# Tuning a nanobody against a Burkholderia BON domain protein

The target is a BON domain-containing protein from Burkholderia: MRRYQCFHRLVGAAVVMAALGVQMPSAHATSPAGSFHRVKLDPAARAANRRLAKAVSRALGHTPGIDATNVTVRARSGMVVLSGSVPDAAQIDRATAVARQVNGVTDVKNTLTVREAGQ

The starting nanobody, numbered sequentially along its chain: QVQLVESGGGLVQAGGSLRLSCAASGSISSILLMGWYRQAPGKQRDFLAVILSRGDTNYADSVKGRFTISRDNAKNTAYLQMNSLKVEDTAVYYCAAQLRSDPGTQYWGQGTQVTVSS

The two are predicted to dock like this:
Amino acid sequence: MRRYQCFHRLVGAAVVMAALGVQMPSAHATSPAGSFHRVKLDPAARAANRRLAKAVSRALGHTPGIDATNVTVRARSGMVVLSGSVPDAAQIDRATAVARQVNGVTDVKNTLTVREAGQ
Amino acid sequence: QVQLVESGGGLVQAGGSLRLSCAASGSISSILLMGWYRQAPGKQRDFLAVILSRGDTNYADSVKGRFTISRDNAKNTAYLQMNSLKVEDTAVYYCAAQLRSDPGTQYWGQGTQVTVSS
């Protein structure tokens, strides 16, 4: 699940086809099993996603009024998903508001739930 | 990188009101949050209130209903309106801020003294 799509593009310049290795002669145009929709992000994109998730996690953990102990943050290309639980519903909204304001975040998907006492 | 300057502290009688201001300046373009803390002699620094750039707020239970935080985003300034002041509110009040570019790092002002006399 860490793969980037490498299929979906209009080849405006056929020249590019020839450049990709191998491509392409692609042997791969009729490639049998090798044409599945596997997407792999390059190392720089994965590193950027990890940095963004870490920045959001730091923001949540250092904002008064948010207990982020049970919150997991994932990021991909500016999209942040908040998962896990917080002690009350006001913190769900607060966590979302904070995450949206961290540099690099373009959208927030909030899947947080309210944690029951003793859980 | 960012400087915070508190103002508005001073001497006030119990039951009175005071408004603190915290102006942020420097080379930053936007602030993620601003907050107020206080430290009485011999005690730890206590959280009071925080406000996010879009206006969301949170307060310590000890000051809910008496203190109100607000901000002016155009001036990068936060305010703390303190009503019904008590002698136990006597402390140095500190402004803090975090930047959208480096969340989790707190920048602090130098503090302003508030003294409540009975």

All structures and binding effects here are computed, not measured, and may be mistaken.

## 1. P103A

What happens if the binder's P103, in CDR3, becomes alanine? Predicted affinity is lower. Proline rests against the target's A55, A59 and V102, with a backbone hydrogen bond to R58. Alanine keeps only V102, probably too small to cover this patch, and a new hydrogen bond between binder G104 and target H62 does not compensate.

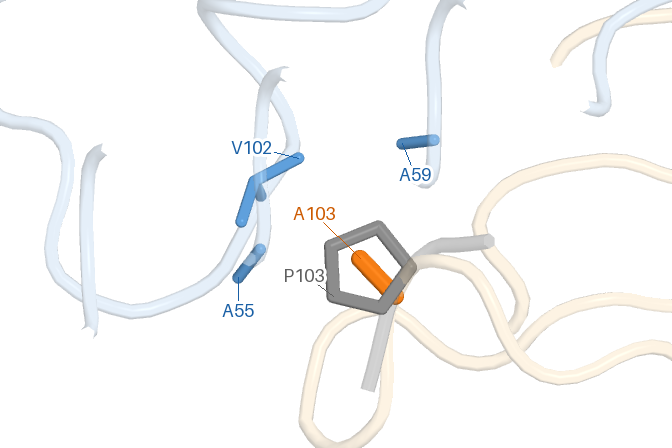
P103A beside target A55, A59 and V102, with the old binder overlaid on the new pose (old side chain gray, new orange, target blue). Only one of the repeated predictions is pictured each time, with dashes for its possible hydrogen bonds; some don't hold up in repeat predictions, and the text doesn't count them.

## 2. R54L

How does leucine compare with arginine at CDR2 position 54? It comes out ahead in the prediction. Both touch target Q101, but L54 adds a backbone hydrogen bond to it. Shedding a positive charge near the target's R100 may also help. This candidate becomes the parent, the design that further mutations build on.

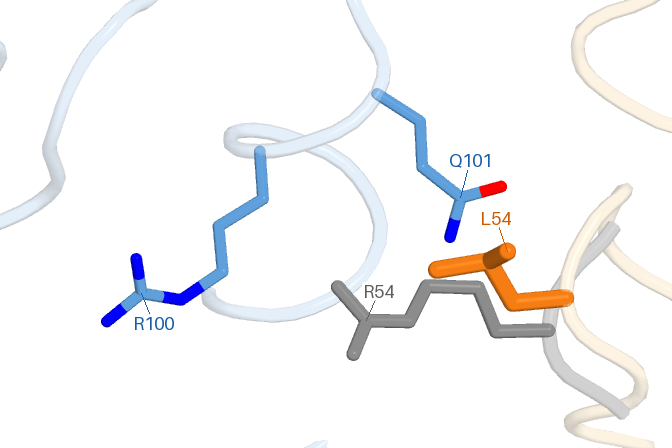
R54L with target R100 and Q101.

## 3. G104S

What does serine do at CDR3 position 104? The candidate ranks far worse. Glycine only grazes target R58, A59 and H62, and the mutant has no reliable modelled pose, so contacts cannot explain the drop.

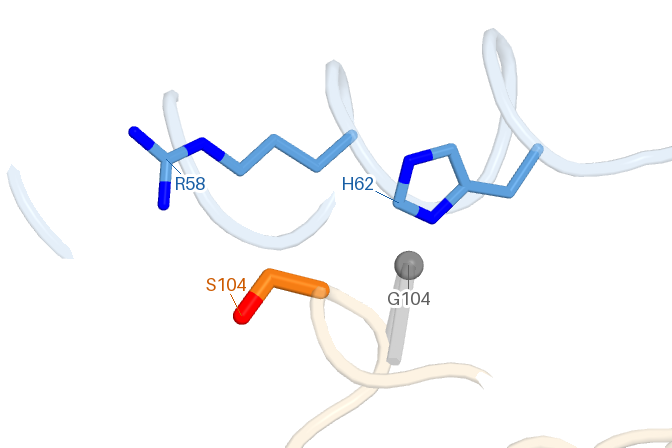
G104S with target R58 and H62.

## 4. L54R/P103E/T105I

Suppose arginine returns to CDR2 while CDR3 gains glutamate and isoleucine? Predicted affinity is much lower, with no dependable pose. Reversing R54L plausibly costs something, and glutamate brings charge to the nonpolar patch of target A55, A59 and V102. The binder's T105 had hardly touched the target. No single mutation can be blamed.

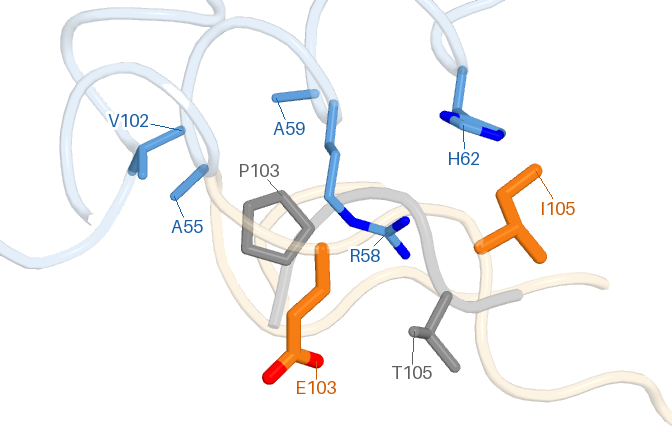
P103E/T105I, overlaid on the earlier pose, with target A55, R58, A59, H62 and V102.

## 5. S53R/P103T/Q106L

What about arginine in CDR2 with threonine and leucine in CDR3? This candidate ranks better and becomes the parent. T103 retains proline's packing on target A55, A59 and V102 and hydrogen-bonds to the A55 backbone, while L106 brushes target H62. R53 keeps only the backbone part of serine's bonding to target Q101, but binder D56 now hydrogen-bonds to that glutamine and L52 leans on it. The credit belongs to the combination.

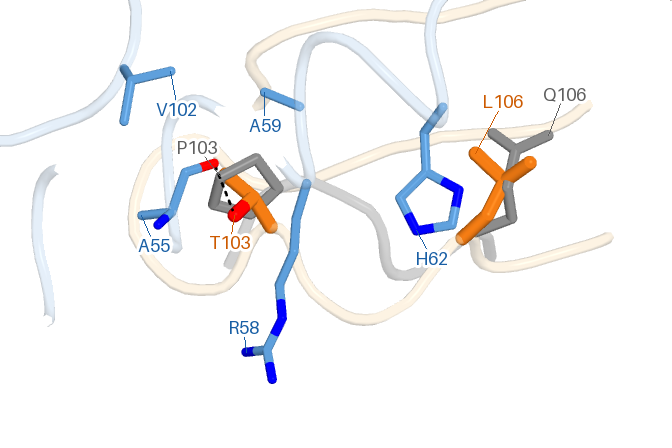
P103T/Q106L with target A55, R58, A59, H62 and V102.

## 6. G104S

How does serine at 104 fare in this parent? It comes out behind in the prediction. Serine settles against target R58, and binder Q98 gains a hydrogen bond to target H62. These additions do not explain the loss, though glycine's flexibility may suit this loop.

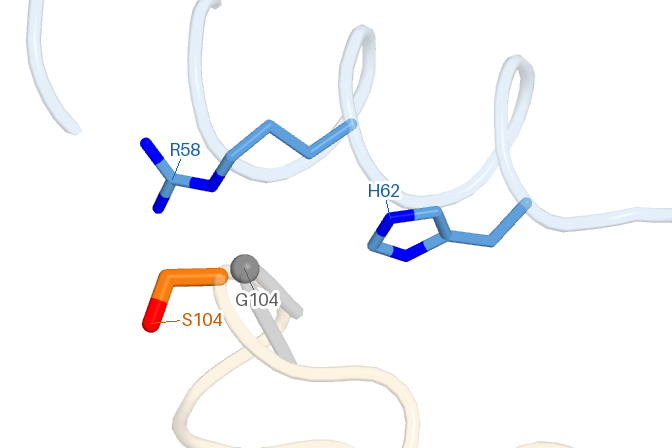
G104S beside target R58 and H62.

## 7. T103W

What if CDR3 carries tryptophan at 103? Predicted affinity is far lower, and no trustworthy pose emerges. Threonine nestles among target A55, A59 and V102. The large indole ring probably cannot fit there, and it lacks the hydroxyl that can bond to the A55 backbone.

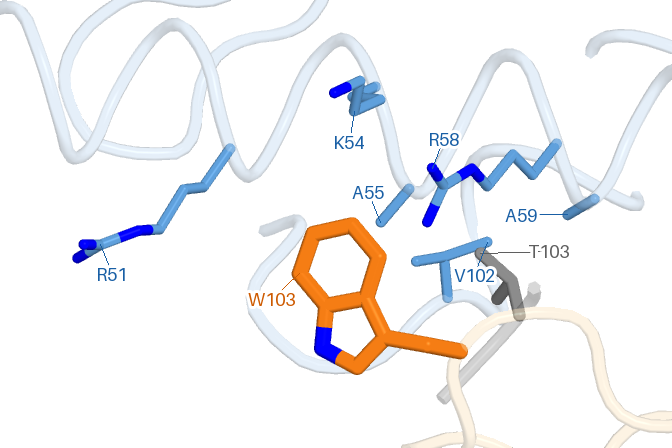
T103W with target residues including A55, R58, A59 and V102.

## 8. R53L/L54G/Q98F

How do leucine and glycine in CDR2 combine with phenylalanine in CDR3? The candidate ranks worse. F98 touches target A59 and H62 just as glutamine does, and positions 53 and 54 keep their backbone bonds. But target Q101 loses the packing of binder L52 and L54 and its bond to D56. That is a plausible cause, although no mutation is isolated.

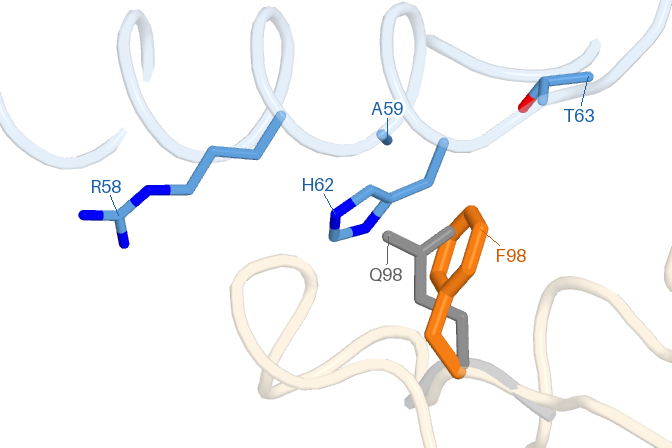
Q98F with target R58, A59, H62 and T63.

## 9. G104H

What does histidine bring to binder position 104? Predicted affinity is lower. Like serine, it lies against target R58. Binder T103 gains a hydrogen bond to R58 but slips off target V102, so the loop may be trading useful nonpolar packing for an exposed polar contact.

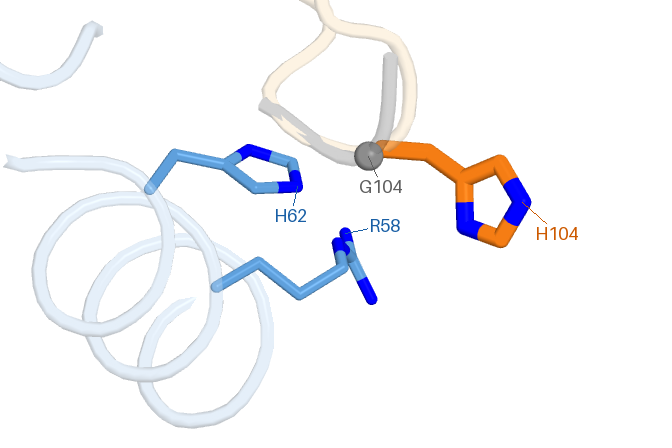
G104H with target R58 and H62.

## 10. L54T

What changes with threonine at CDR2 position 54? The candidate falls far behind in the prediction. Leucine packs against target Q101 and bonds to it through the backbone, whereas threonine only skims A97 and Q101. Binder R53 and D56 lose their hydrogen bonds to Q101 as well. D56 forms a salt bridge with target R94 instead, apparently a poor exchange.

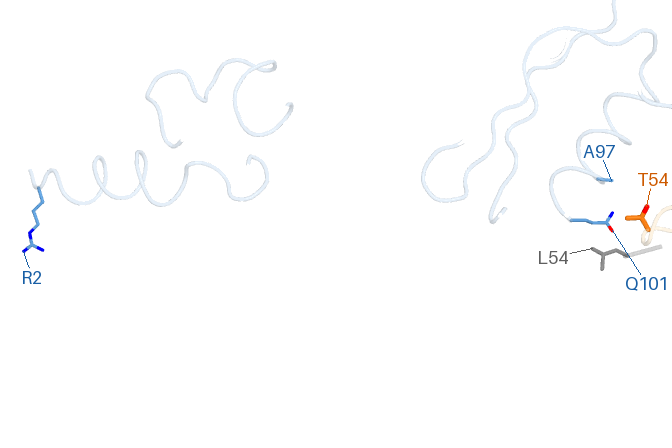
L54T with target R2, A97 and Q101.

## 11. Q98V

And valine in place of the CDR3 glutamine? Predicted affinity is higher, and this candidate becomes the parent. Valine gives up target A59 but stays against H62, while the binder's R100 gains packing on target Q101 and V102. A compact nonpolar side chain may let the rest of the loop seat more closely.

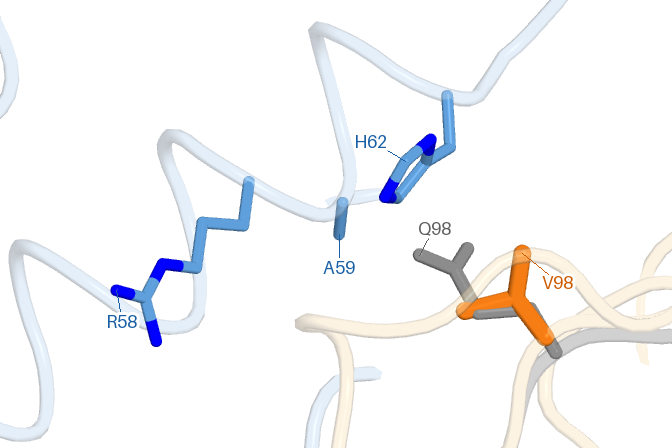
Q98V with target R58, A59 and H62.

## 12. L52Y

What follows when CDR2's L52 becomes tyrosine? The candidate ranks much worse. Leucine sits on target A97, V98 and Q101. Tyrosine keeps V98 but reaches toward T63 and R94, bonding to the P64 backbone. Binder D56 and N58 lose their hydrogen bonds to target Q101 and R94, suggesting that the ring displaces CDR2.

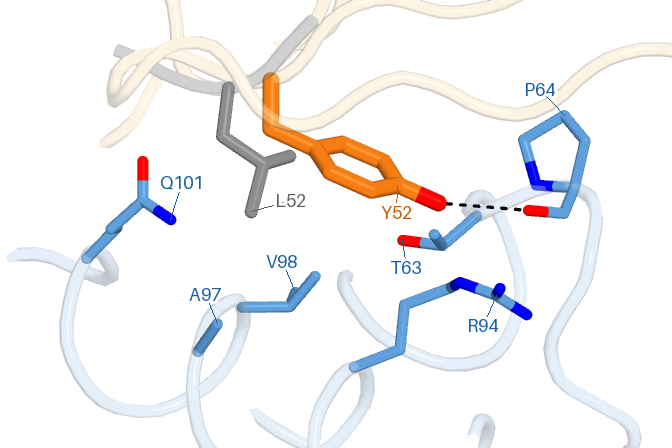
L52Y with target T63, P64, R94, A97, V98 and Q101.

## 13. R53N/V98I/R100P

Suppose CDR2 takes asparagine while CDR3 takes isoleucine and proline? Predicted affinity is much lower. I98 still meets target H62, but P100 preserves only the backbone pairing with target N103, losing arginine's packing along Q101, V102 and N103 and its bond to the Q101 backbone. Binder positions 53 and 54 also lose their backbone bonds to Q101. Either loop could be responsible.

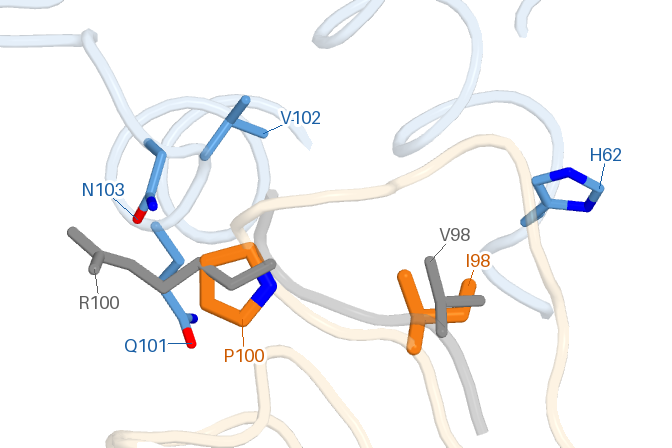
R100P/V98I with target H62, Q101, V102 and N103.

## 14. R53Y

How does tyrosine compare with arginine at CDR2 position 53? The two rank about level, and the parent stays. Both bond to target Q101 through the backbone, which may explain the tolerance. Elsewhere, binder L32 gains target A59 while binder R100 loses some packing.

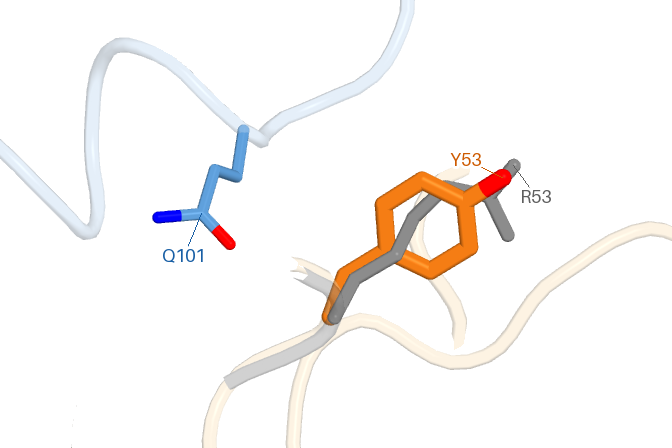
R53Y with target Q101.

## 15. L52T/V98F/G104M

What about threonine in CDR2 with phenylalanine and methionine in CDR3? The candidate comes out far behind in the prediction, without a credible pose. Threonine may cover target A97 and V98 poorly, and the larger CDR3 residues may crowd target H62, but these effects cannot be separated.

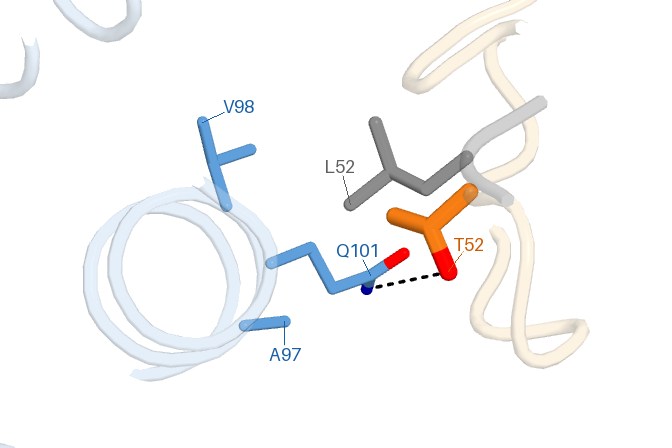
L52T with target A97, V98 and Q101.

## 16. D56Y

What if tyrosine replaces the aspartate in CDR2? Predicted affinity is far lower. The ring lies on target A97, but the hydrogen bond to Q101 disappears, along with some CDR3 packing on target V102 and N103. A short hydrogen-bond acceptor seems to suit this spot better than added nonpolar surface.

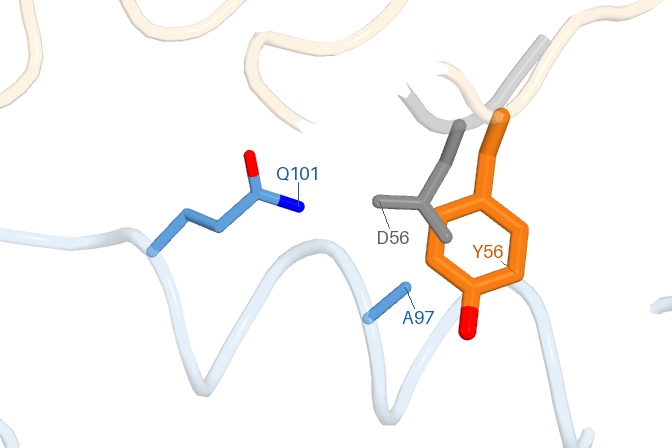
D56Y with target A97 and Q101.

## 17. G104L

How does leucine fare at binder position 104? Predicted affinity is essentially unchanged, so glycine stays. Leucine keeps the backbone hydrogen bond that glycine makes to target H62 in this parent, and adds packing on R58. A side chain can therefore fit here, although serine and histidine ranked worse in earlier parents.

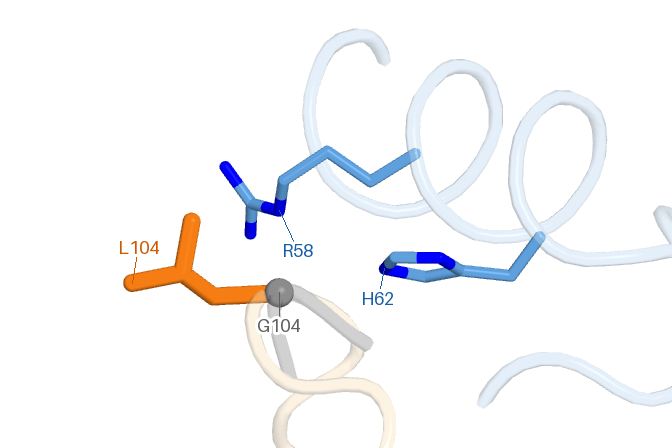
G104L with target R58 and H62.

## 18. L54I

What happens when CDR2's L54 becomes its isomer, isoleucine? The candidate ranks far worse. Its own contacts with target Q101 match leucine's, but binder L52 and D56 both let go of that glutamine. Isoleucine and threonine each branch at the beta carbon, which may distort this turn.

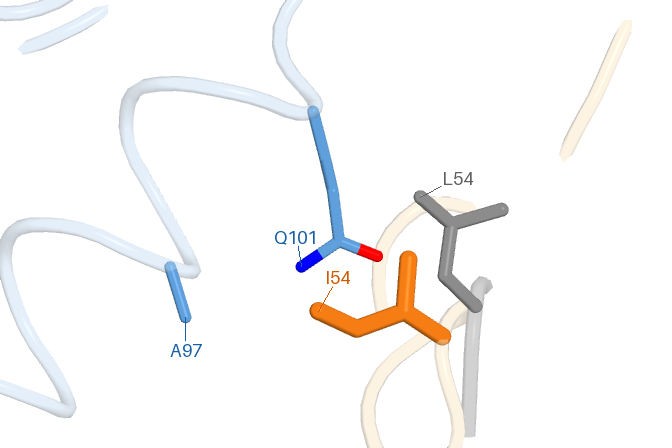
L54I with target A97 and Q101.

## What the target asks of a binder

The best design is candidate 11, carrying S53R/R54L/Q98V/P103T/Q106L. It ranks far better than the start, with a confidently predicted interface.

Its sequence: QVQLVESGGGLVQAGGSLRLSCAASGSISSILLMGWYRQAPGKQRDFLAVILRLGDTNYADSVKGRFTISRDNAKNTAYLQMNSLKVEDTAVYYCAAVLRSDTGTLYWGQGTQVTVSS

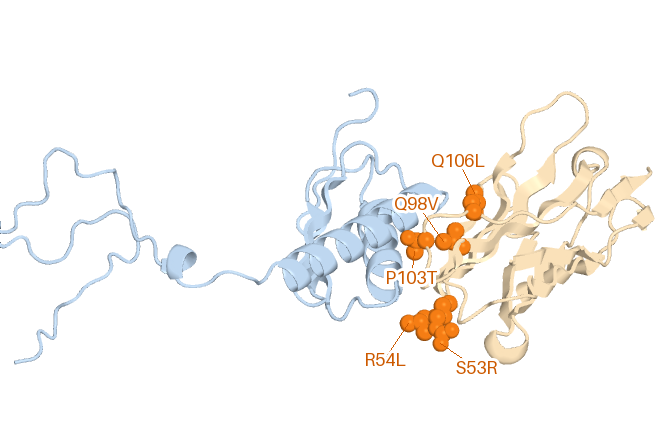
The final complex, with the target pale blue, the binder pale orange and the mutated side chains as orange spheres.

The predictions favor a binder that surrounds target Q101, at the end of a helix. In CDR2, that means leucine at 52 over target A97 and V98, leucine at 54, and aspartate at 56 as a hydrogen-bond partner. Position 53 works through its backbone and accepts arginine or tyrosine.

In CDR3, they favor compact valine at 98 against target H62 and a modest side chain at 103, such as threonine, on target A55, A59 and V102. Glycine suffices at 104. The binder's R100, lying along target Q101 to N103, looks worth keeping, though it was never changed alone. Untested support comes from binder L33, F47 and V50 on the target's T63–P64 loop, and from N58 on target R94.

The predictions disfavor tyrosine at binder positions 52 and 56, beta-branching at 54, alanine or tryptophan at 103, and serine or histidine at 104. New contacts elsewhere repeatedly fail to make up for a loosened hold on target Q101.